Mutations in a nanobody against an Hsp90 ATPase activator homologue

The target, an Activator of Hsp90 ATPase homologue 1/2-like C-terminal domain-containing protein from Micrococcales, has the sequence: MTMDGTSTNDPATRGIAPDGRTAGTVLGALRLDGSASVTFRRGYPTDPADLWDAVTKPGRLARWLGPVYGDLVPGGRFELRMGADDSASDQNATGVVQSCDPPRSFAVEWCFPGERPSEVEVRVEPAPASDVGERAVLVLVHTRLETAQAVGYGAGWHTSLDQLADHLAGIAIRDWDARFTELIPAYRAAAAPD

The starting nanobody is: EVQLVESGGGLVQPGGSLRLSCVGSGRDVGKYSAGWYRQAPGQEPEFLARISPSGSTSYADSVKGRFTISRDLAKSTVYLQMDYLKPEDTAVYYCNARDPWSADAAWGQGTQVTVSS

Here is the predicted structure of the unmutated complex.
Amino acid sequence: MTMDGTSTNDPATRGIAPDGRTAGTVLGALRLDGSASVTFRRGYPTDPADLWDAVTKPGRLARWLGPVYGDLVPGGRFELRMGADDSASDQNATGVVQSCDPPRSFAVEWCFPGERPSEVEVRVEPAPASDVGERAVLVLVHTRLETAQAVGYGAGWHTSLDQLADHLAGIAIRDWDARFTELIPAYRAAAAPD
Amino acid sequence: EVQLVESGGGLVQPGGSLRLSCVGSGRDVGKYSAGWYRQAPGQEPEFLARISPSGSTSYADSVKGRFTISRDLAKSTVYLQMDYLKPEDTAVYYCNARDPWSADAAWGQGTQVTVSS
Repeated sequence: MTMDGTSTNDPATRGIAPDGRTAGTVLGALRLDGSASVTFRRGYPTDPADLWDAVTKPGRLARWLGPVYGDLVPGGRFELRMGADDSASDQNATGVVQSCDPPRSFAVEWCFPGERPSEVEVRVEPAPASDVGERAVLVLVHTRLETAQAVGYGAGWHTSLDQLADHLAGIAIRDWDARFTELIPAYRAAAAPD
Repeated sequence: EVQLVESGGGLVQPGGSLRLSCVGSGRDVGKYSAGWYRQAPGQEPEFLARISPSGSTSYADSVKGRFTISRDLAKSTVYLQMDYLKPEDTAVYYCNARDPWSADAAWGQGTQVTVSS
């Protein structure tokens, strides 16, 4: 039984400035060529230093993404807990920090249970002068995915980056599961062969 | 391999209550994101409620205040308590469970709820 999970209650459009958040409606770019990658480029209404802090400090990450543990320096290992806050959970992403160039970028190996290792790179850049209200840009690239993973990681990062916007705006974090489910059809369409 | 089984459906009069259960085999369904949906014949599926791995809940406006999602981790079970049932709640009710990064969810086969005098 395949169900569309679509709901008439869309927290992403009701509790947030819905027409002013173009990043929240633009899908990440999927590349499917034997393997897969997902790329996001998102502007946020905050300074580059604050955005860097939001995506690197465990106390900030815990507010919008999930609890993060470990040694967050090149060569160190991290653990991001997406489910229960428990080291034994089977919903923990783990991996090695491959590089970190504060305040601009980092890259990590990404290991989620049942998956082959992949790579996530995050960059923070000042926003172009022509962007109204947006002072920083986040670029997130998740590479070395299997093609079957593109839809889930596309919708998943899309949801997480919407939650980052909620966090930076100082408003209630939208429900992850509802937004993720809402986005799946769009990412399935984006991944479909012509 | 996760298989989900819904139970607790049946015939109930308007204003009555039912409690649906969703039990997973193989993996602990209570530790995943789990949701309840319904579909009446000829209608599109409708989201009702979801409980996250951390225990946060969300509800569709159409059922907020009447339906409550909950879980019992010891029994690997997710529940939907449905109160003040109306004839328009008549549908087949499904649960699902999914990992955070998986586009595919495990679904049950559904349980019929009929609200009629």

The site combines target helices, a strand and loops. Binder CDR1 lies against target D90 and Q91, CDR2 against target G83 and D177, and CDR3 reaches from a largely hydrophobic pocket around target M82 and Y153 to R188. Numbering is sequential along each chain and follows no antibody scheme. All structures and binding effects here are computed, and none is measured. Each trial modifies the template, meaning the best design so far.

Under the first mutation, Y to M at position 32 in CDR1, predicted affinity goes up sharply. Y32 hydrogen-bonds to target D90 and packs against Q91, whereas methionine keeps no stable contact. Binder D99 now rests on target Q91, close to the like-charged D90, and binder W101 trades target F112 for L65. Removing the ring may let CDR3 settle differently, but the contacts do not clearly explain the gain. The M32 variant becomes the template.

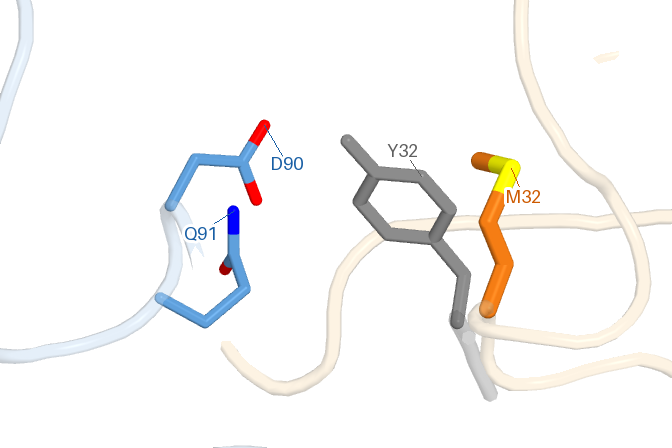
Y to M at position 32 beside target D90 and Q91, with the old side chain gray, the new one orange and target residues blue. Here and below, any dashes link polar atoms that lie close in one sampled model; the description keeps to bonds found in a majority of the models.

Trial 2 combines T to I at position 57 in CDR2 with R to K at 98, P to I at 100 and S to L at 102 in CDR3, and modelled binding suffers. I57 loses a faint contact with target D175, K98 still lies on F180, and L102 only grazes G152 and F180. I100 keeps target M82, adds W176 and hydrogen-bonds to Q91 through its backbone. The pose moves, and binder A103 loses its backbone bond to target R188. No single mutation can be blamed, and none is kept.

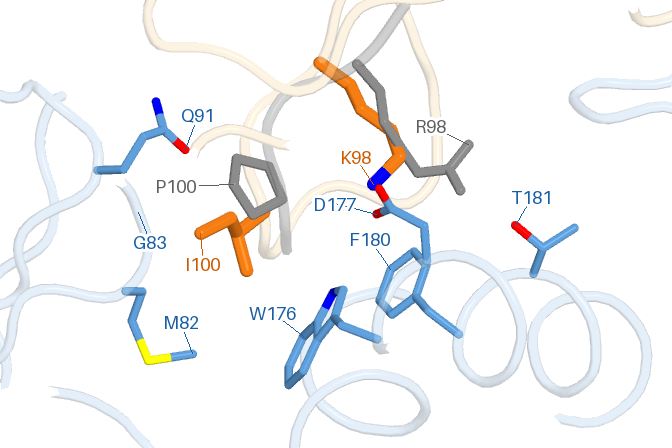
P to I at position 100 and R to K at 98, with target residues including M82, Q91, W176 and F180.

With S to E at position 102, predicted binding weakens. Serine only brushes target F180, and glutamate brushes F180 and I184, hydrophobic residues that offer its charge no partner. The binder shifts, breaking the salt bridge from its R27 to target D90, which may account for the decline.

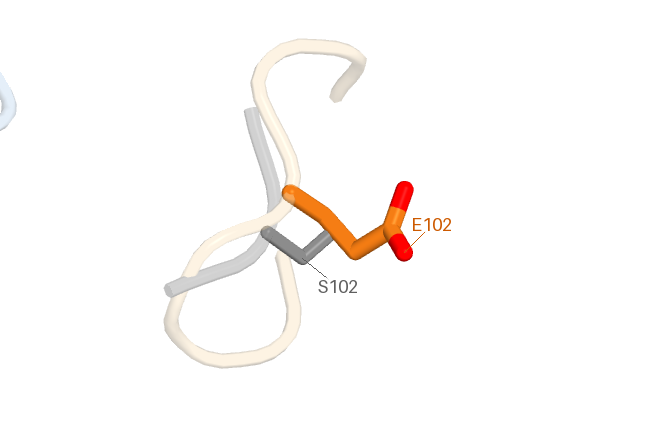
S to E at position 102, with no target residue near enough to draw.

Under S to T at the same position, expected affinity falls steeply, and the complex cannot be modelled with confidence. Threonine adds only a methyl group, and the marginal contact of S102 does not explain the effect. Branching next to the backbone may disturb the CDR3 loop.

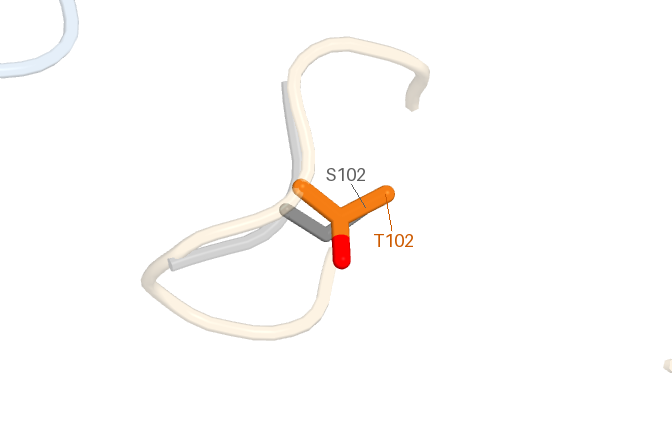
S to T at position 102, with no target residue near enough to draw.

Trial 5 brings together S to N at position 33, R to K at 50, S to N at 52 and W to I at 101, and predicted binding suffers badly. No reliable pose emerges. In the template, S33, R50 and S52 all meet target D177, while W101 sits among target L65, M82, Y153, G156, W157 and W176. Both regions change at once, so their effects cannot be separated.

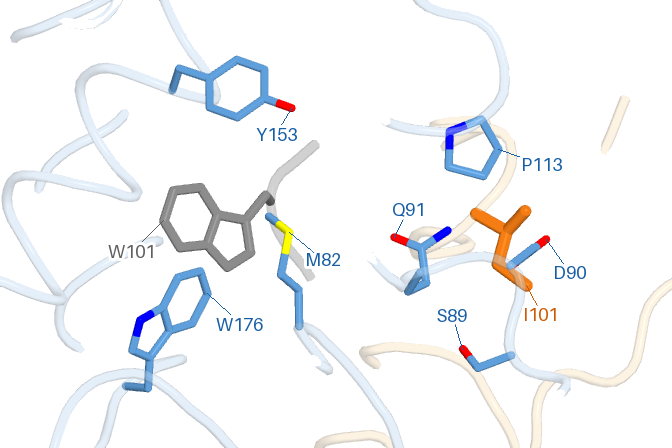
W to I at position 101, laid onto the template's pose, with target residues including M82, Y153 and W176.

With R to W at position 27 in CDR1, modelled binding weakens greatly. Arginine forms a salt bridge with target D90, while neutral tryptophan finds no lasting contact. The pose shifts, and binder P53 leaves target G83. The charge pair probably helps hold this edge of the interface.

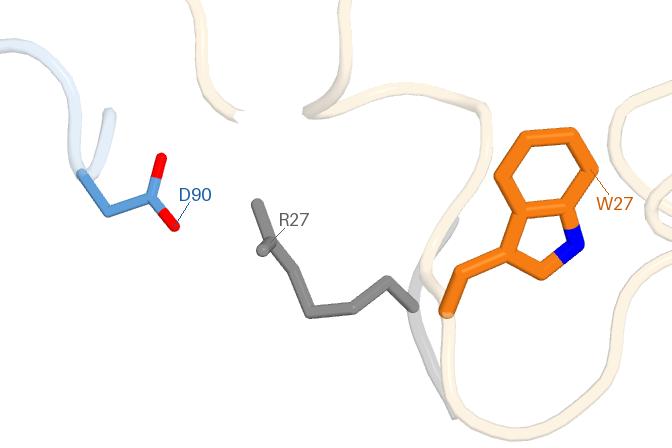
R to W at position 27, beside target D90.

Under S to R at position 52 in CDR2, predicted affinity goes down. Serine hardly reaches target D177, whereas arginine makes a salt bridge with D175. However, binder D99 loses its packing against target Q91. The new charge pair looks favorable, and the contacts leave the net loss largely unexplained.

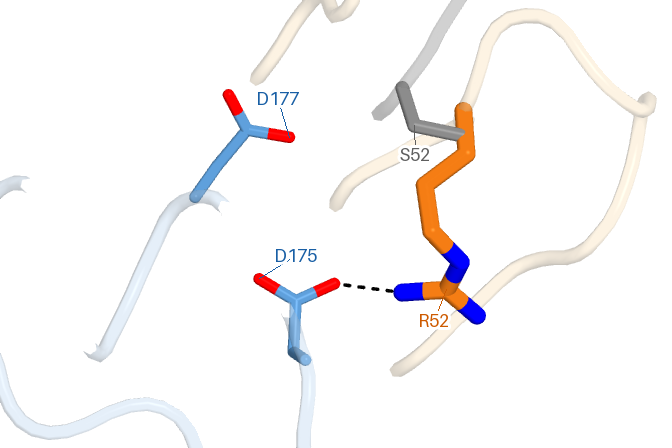
S to R at position 52, beside target D175 and D177.

For R to H at position 98 in CDR3, computed binding suffers. Both side chains pack against target F180, but the salt bridge between binder D104 and target R188 disappears. The shorter, mostly neutral histidine may support the loop less well.

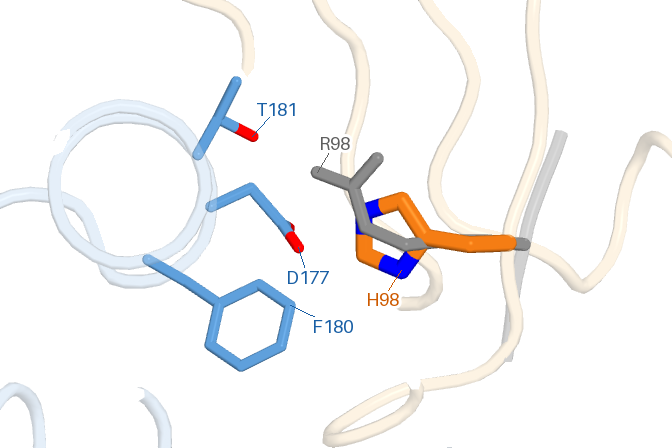
R to H at position 98, with target D177, F180 and T181.

With R to F at position 50 in CDR2, predicted binding weakens. Phenylalanine lies against target D177 as arginine does, but presumably suits the acidic surface less because it has no positive charge. Binder K31 regains a backbone bond to target Q91, while binder D99 stops packing there.

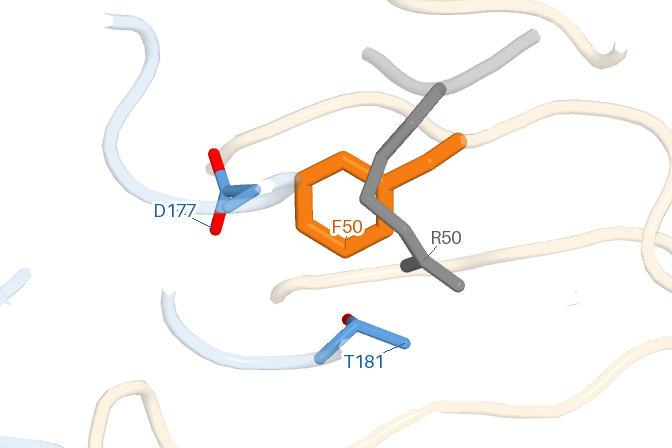
R to F at position 50, with target D177 and T181.

Under D to P at position 104 in CDR3, expected affinity drops sharply, leaving no dependable model of the complex. Proline removes the carboxylate that pairs with target R188 and also restricts the backbone. Either effect could be responsible.

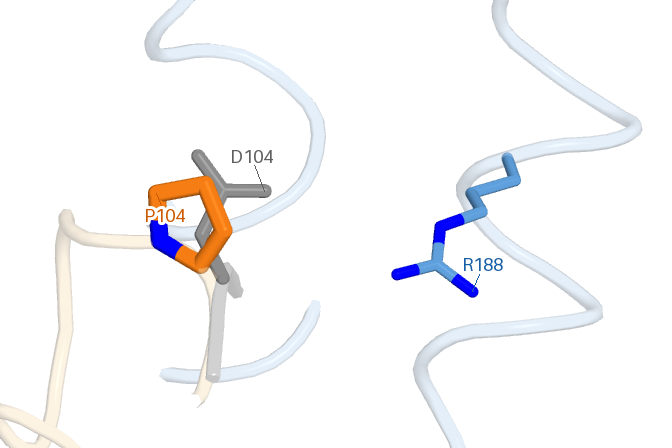
D to P at position 104, beside target R188.

For W to F at position 101 in CDR3, predicted binding improves. The smaller ring gives up target L65 but retains M82, Y153, G156, W157 and W176. As the pose adjusts, binder D99 and P100 pack against target F112, and binder K31 forms a salt bridge with target D86. Phenylalanine seems to fill the pocket while letting its neighbors fit better. F101 joins M32 in the template.

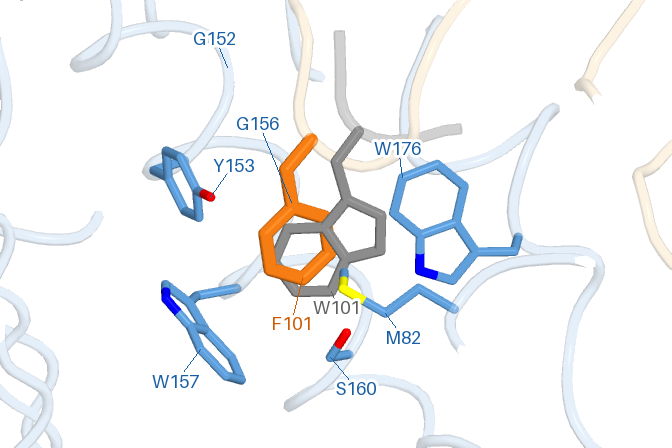
W to F at position 101, with target residues including M82, Y153, G156, W157 and W176.

With F to V at position 101, modelled binding weakens greatly, and no trustworthy pose is found. Valine is hydrophobic but probably too short to span the pocket from target M82 to Y153 and W176 as the ring does.

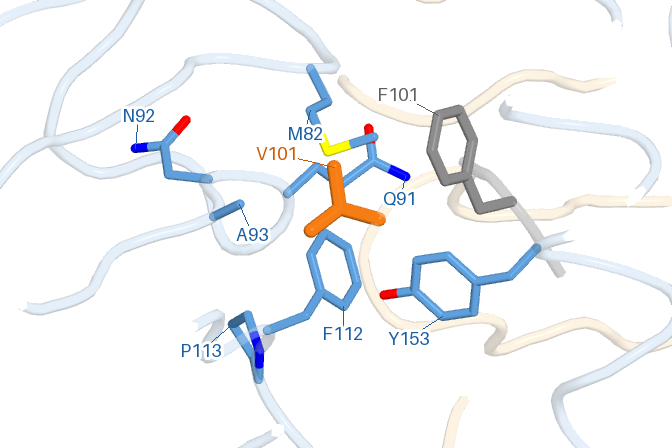
F to V at position 101, laid onto the template's pose, with target residues including M82, F112 and Y153.

Under R to E at position 27, K to F at 31, S to Y at 33 and P to E at 100, predicted affinity goes far down, and the binder cannot be placed reliably. The set removes the side chains that form salt bridges to target D90 and D86 and a hydrogen bond to D177. It also puts a charge where proline packs against target M82 and F112. Repulsion between binder E27 and target D90 is plausible, but no cause is isolated.

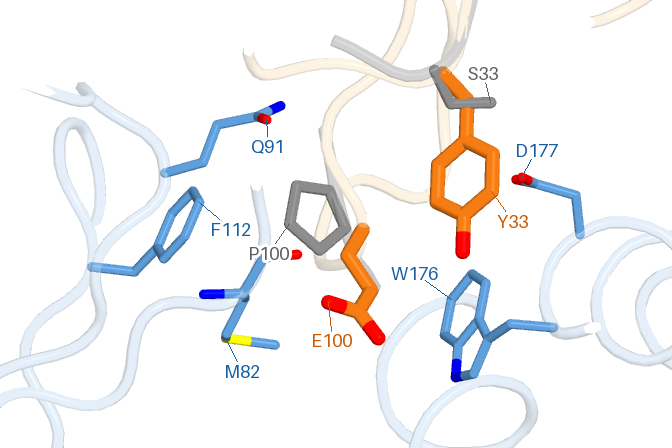
P to E at position 100 and S to Y at 33, laid onto the template's pose, with target M82, Q91, F112, W176 and D177.

Trial 14 combines S to T at position 33, S to R at 52, S to D at 54 and P to R at 100, and predicted binding improves greatly. T33 gives up the hydrogen bond to target D177, but R52 forms salt bridges with D175 and D177. D54 packs against target A84, where serine has no stable contact, and binder S58 gains a hydrogen bond to target D175. R100 packs along target M82 and W176, hydrogen-bonds to the M82 backbone and uses its own backbone to bond to Q91, as a donor in a way proline cannot or as an acceptor. Since R52 alone is unfavorable on an earlier template, its value appears to depend on context. The gain belongs to the set, and all four mutations enter the template.

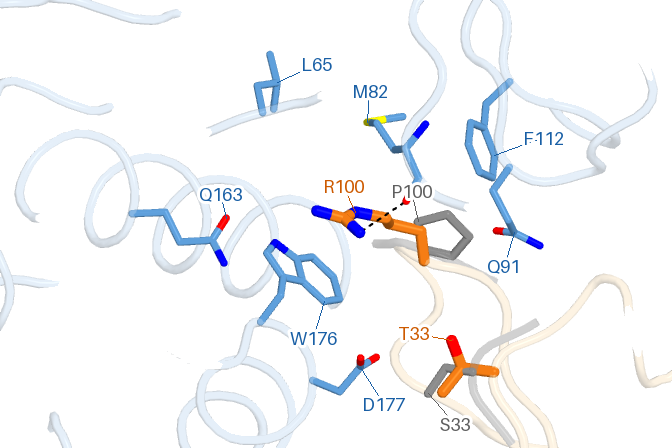
P to R at position 100 and S to T at 33, with target residues including M82, Q91, W176 and D177.

With R to I at position 52, computed binding weakens greatly. Isoleucine only skims target D177 and cannot replace the salt bridges, and the bond from binder S58 to target D175 is also lost. Binder R98 pairs with target D177 instead, evidently without compensating. In this template, the arginine appears to anchor CDR2.

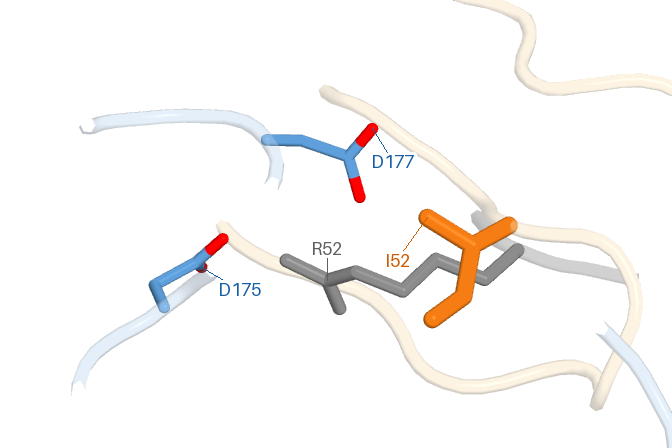
R to I at position 52, beside target D175 and D177.

Under D to H at position 99, R to F at 100, F to V at 101 and A to V at 103, predicted affinity falls steeply, with no credible pose. These CDR3 positions supply hydrogen bonds to target Q91, M82 and R188, along with the pocket ring. V101 is damaging by itself in trial 12 and may suffice here, so the other mutations cannot be judged.

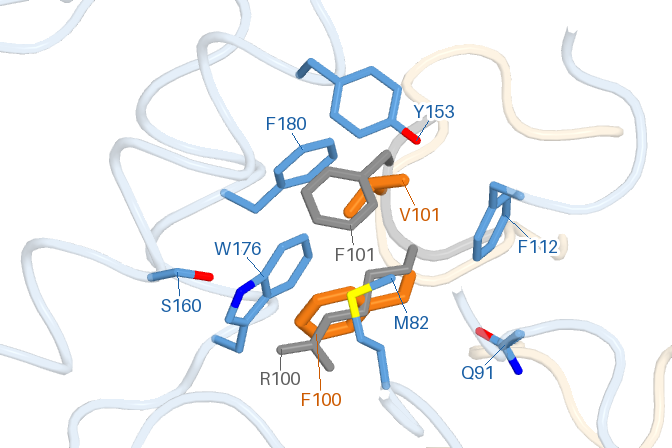
F to V at position 101 and R to F at 100, with target residues including M82, Q91, F112, Y153 and W176.

For F to L at position 101, modelled binding suffers badly. F101 contacts target M82, W110, F112, Y153 and G156, of which leucine retains only F112 and Y153. The pose moves, and binder P53 and D54 leave target G83 and A84. Together with the valine result, this suggests that the pocket needs a flat aromatic ring as well as hydrophobicity.

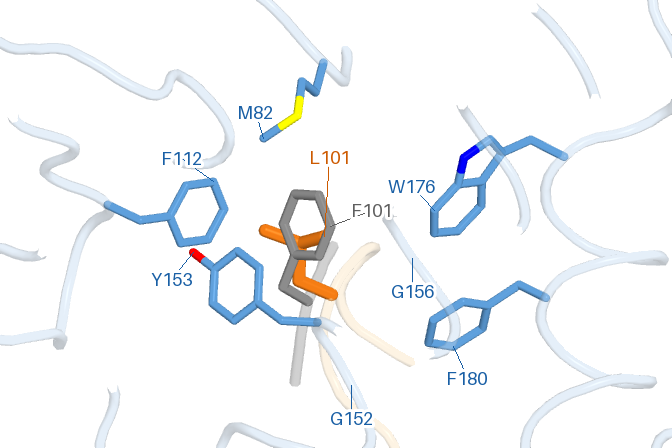
F to L at position 101, with target residues including M82, F112, Y153 and G156.

The best design overall is that of trial 14, which carries M32, T33, R52, D54, R100 and F101. It has a confidently modelled interface and is predicted to bind far better than the starting nanobody.

Its sequence is: EVQLVESGGGLVQPGGSLRLSCVGSGRDVGKMTAGWYRQAPGQEPEFLARIRPDGSTSYADSVKGRFTISRDLAKSTVYLQMDYLKPEDTAVYYCNARDRFSADAAWGQGTQVTVSS

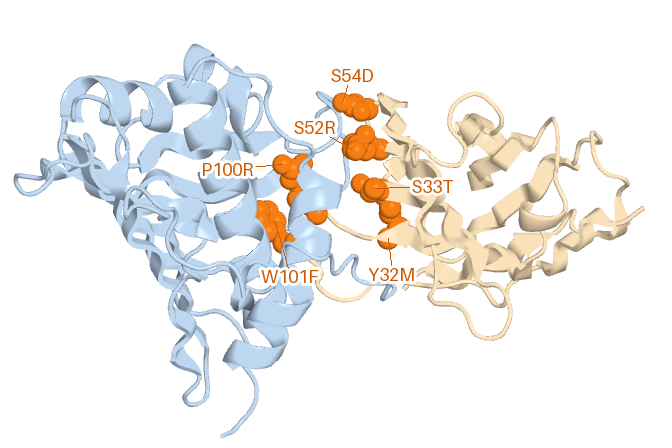
The final complex, with the target pale blue, the binder pale orange and side chains that differ from the start as orange spheres.

For this target, the predictions favor an aromatic residue at binder position 101, with phenylalanine ahead of tryptophan, in the pocket around target M82, F112 and Y153. They also favor complementary charges around it: binder R27 against target D90, R50 near D177 and D104 against R188. Binder R52 suits target D175 and D177 in the design that also has T33, D54 and R100, the last of which packs and hydrogen-bonds at target M82. Methionine is preferred to tyrosine at binder position 32, arginine to histidine at 98, and serine to glutamate or threonine at 102. The changes to avoid, by these predictions, are aliphatic side chains at 101, proline at 104 and hydrophobic replacements for the arginines that face the target's aspartates.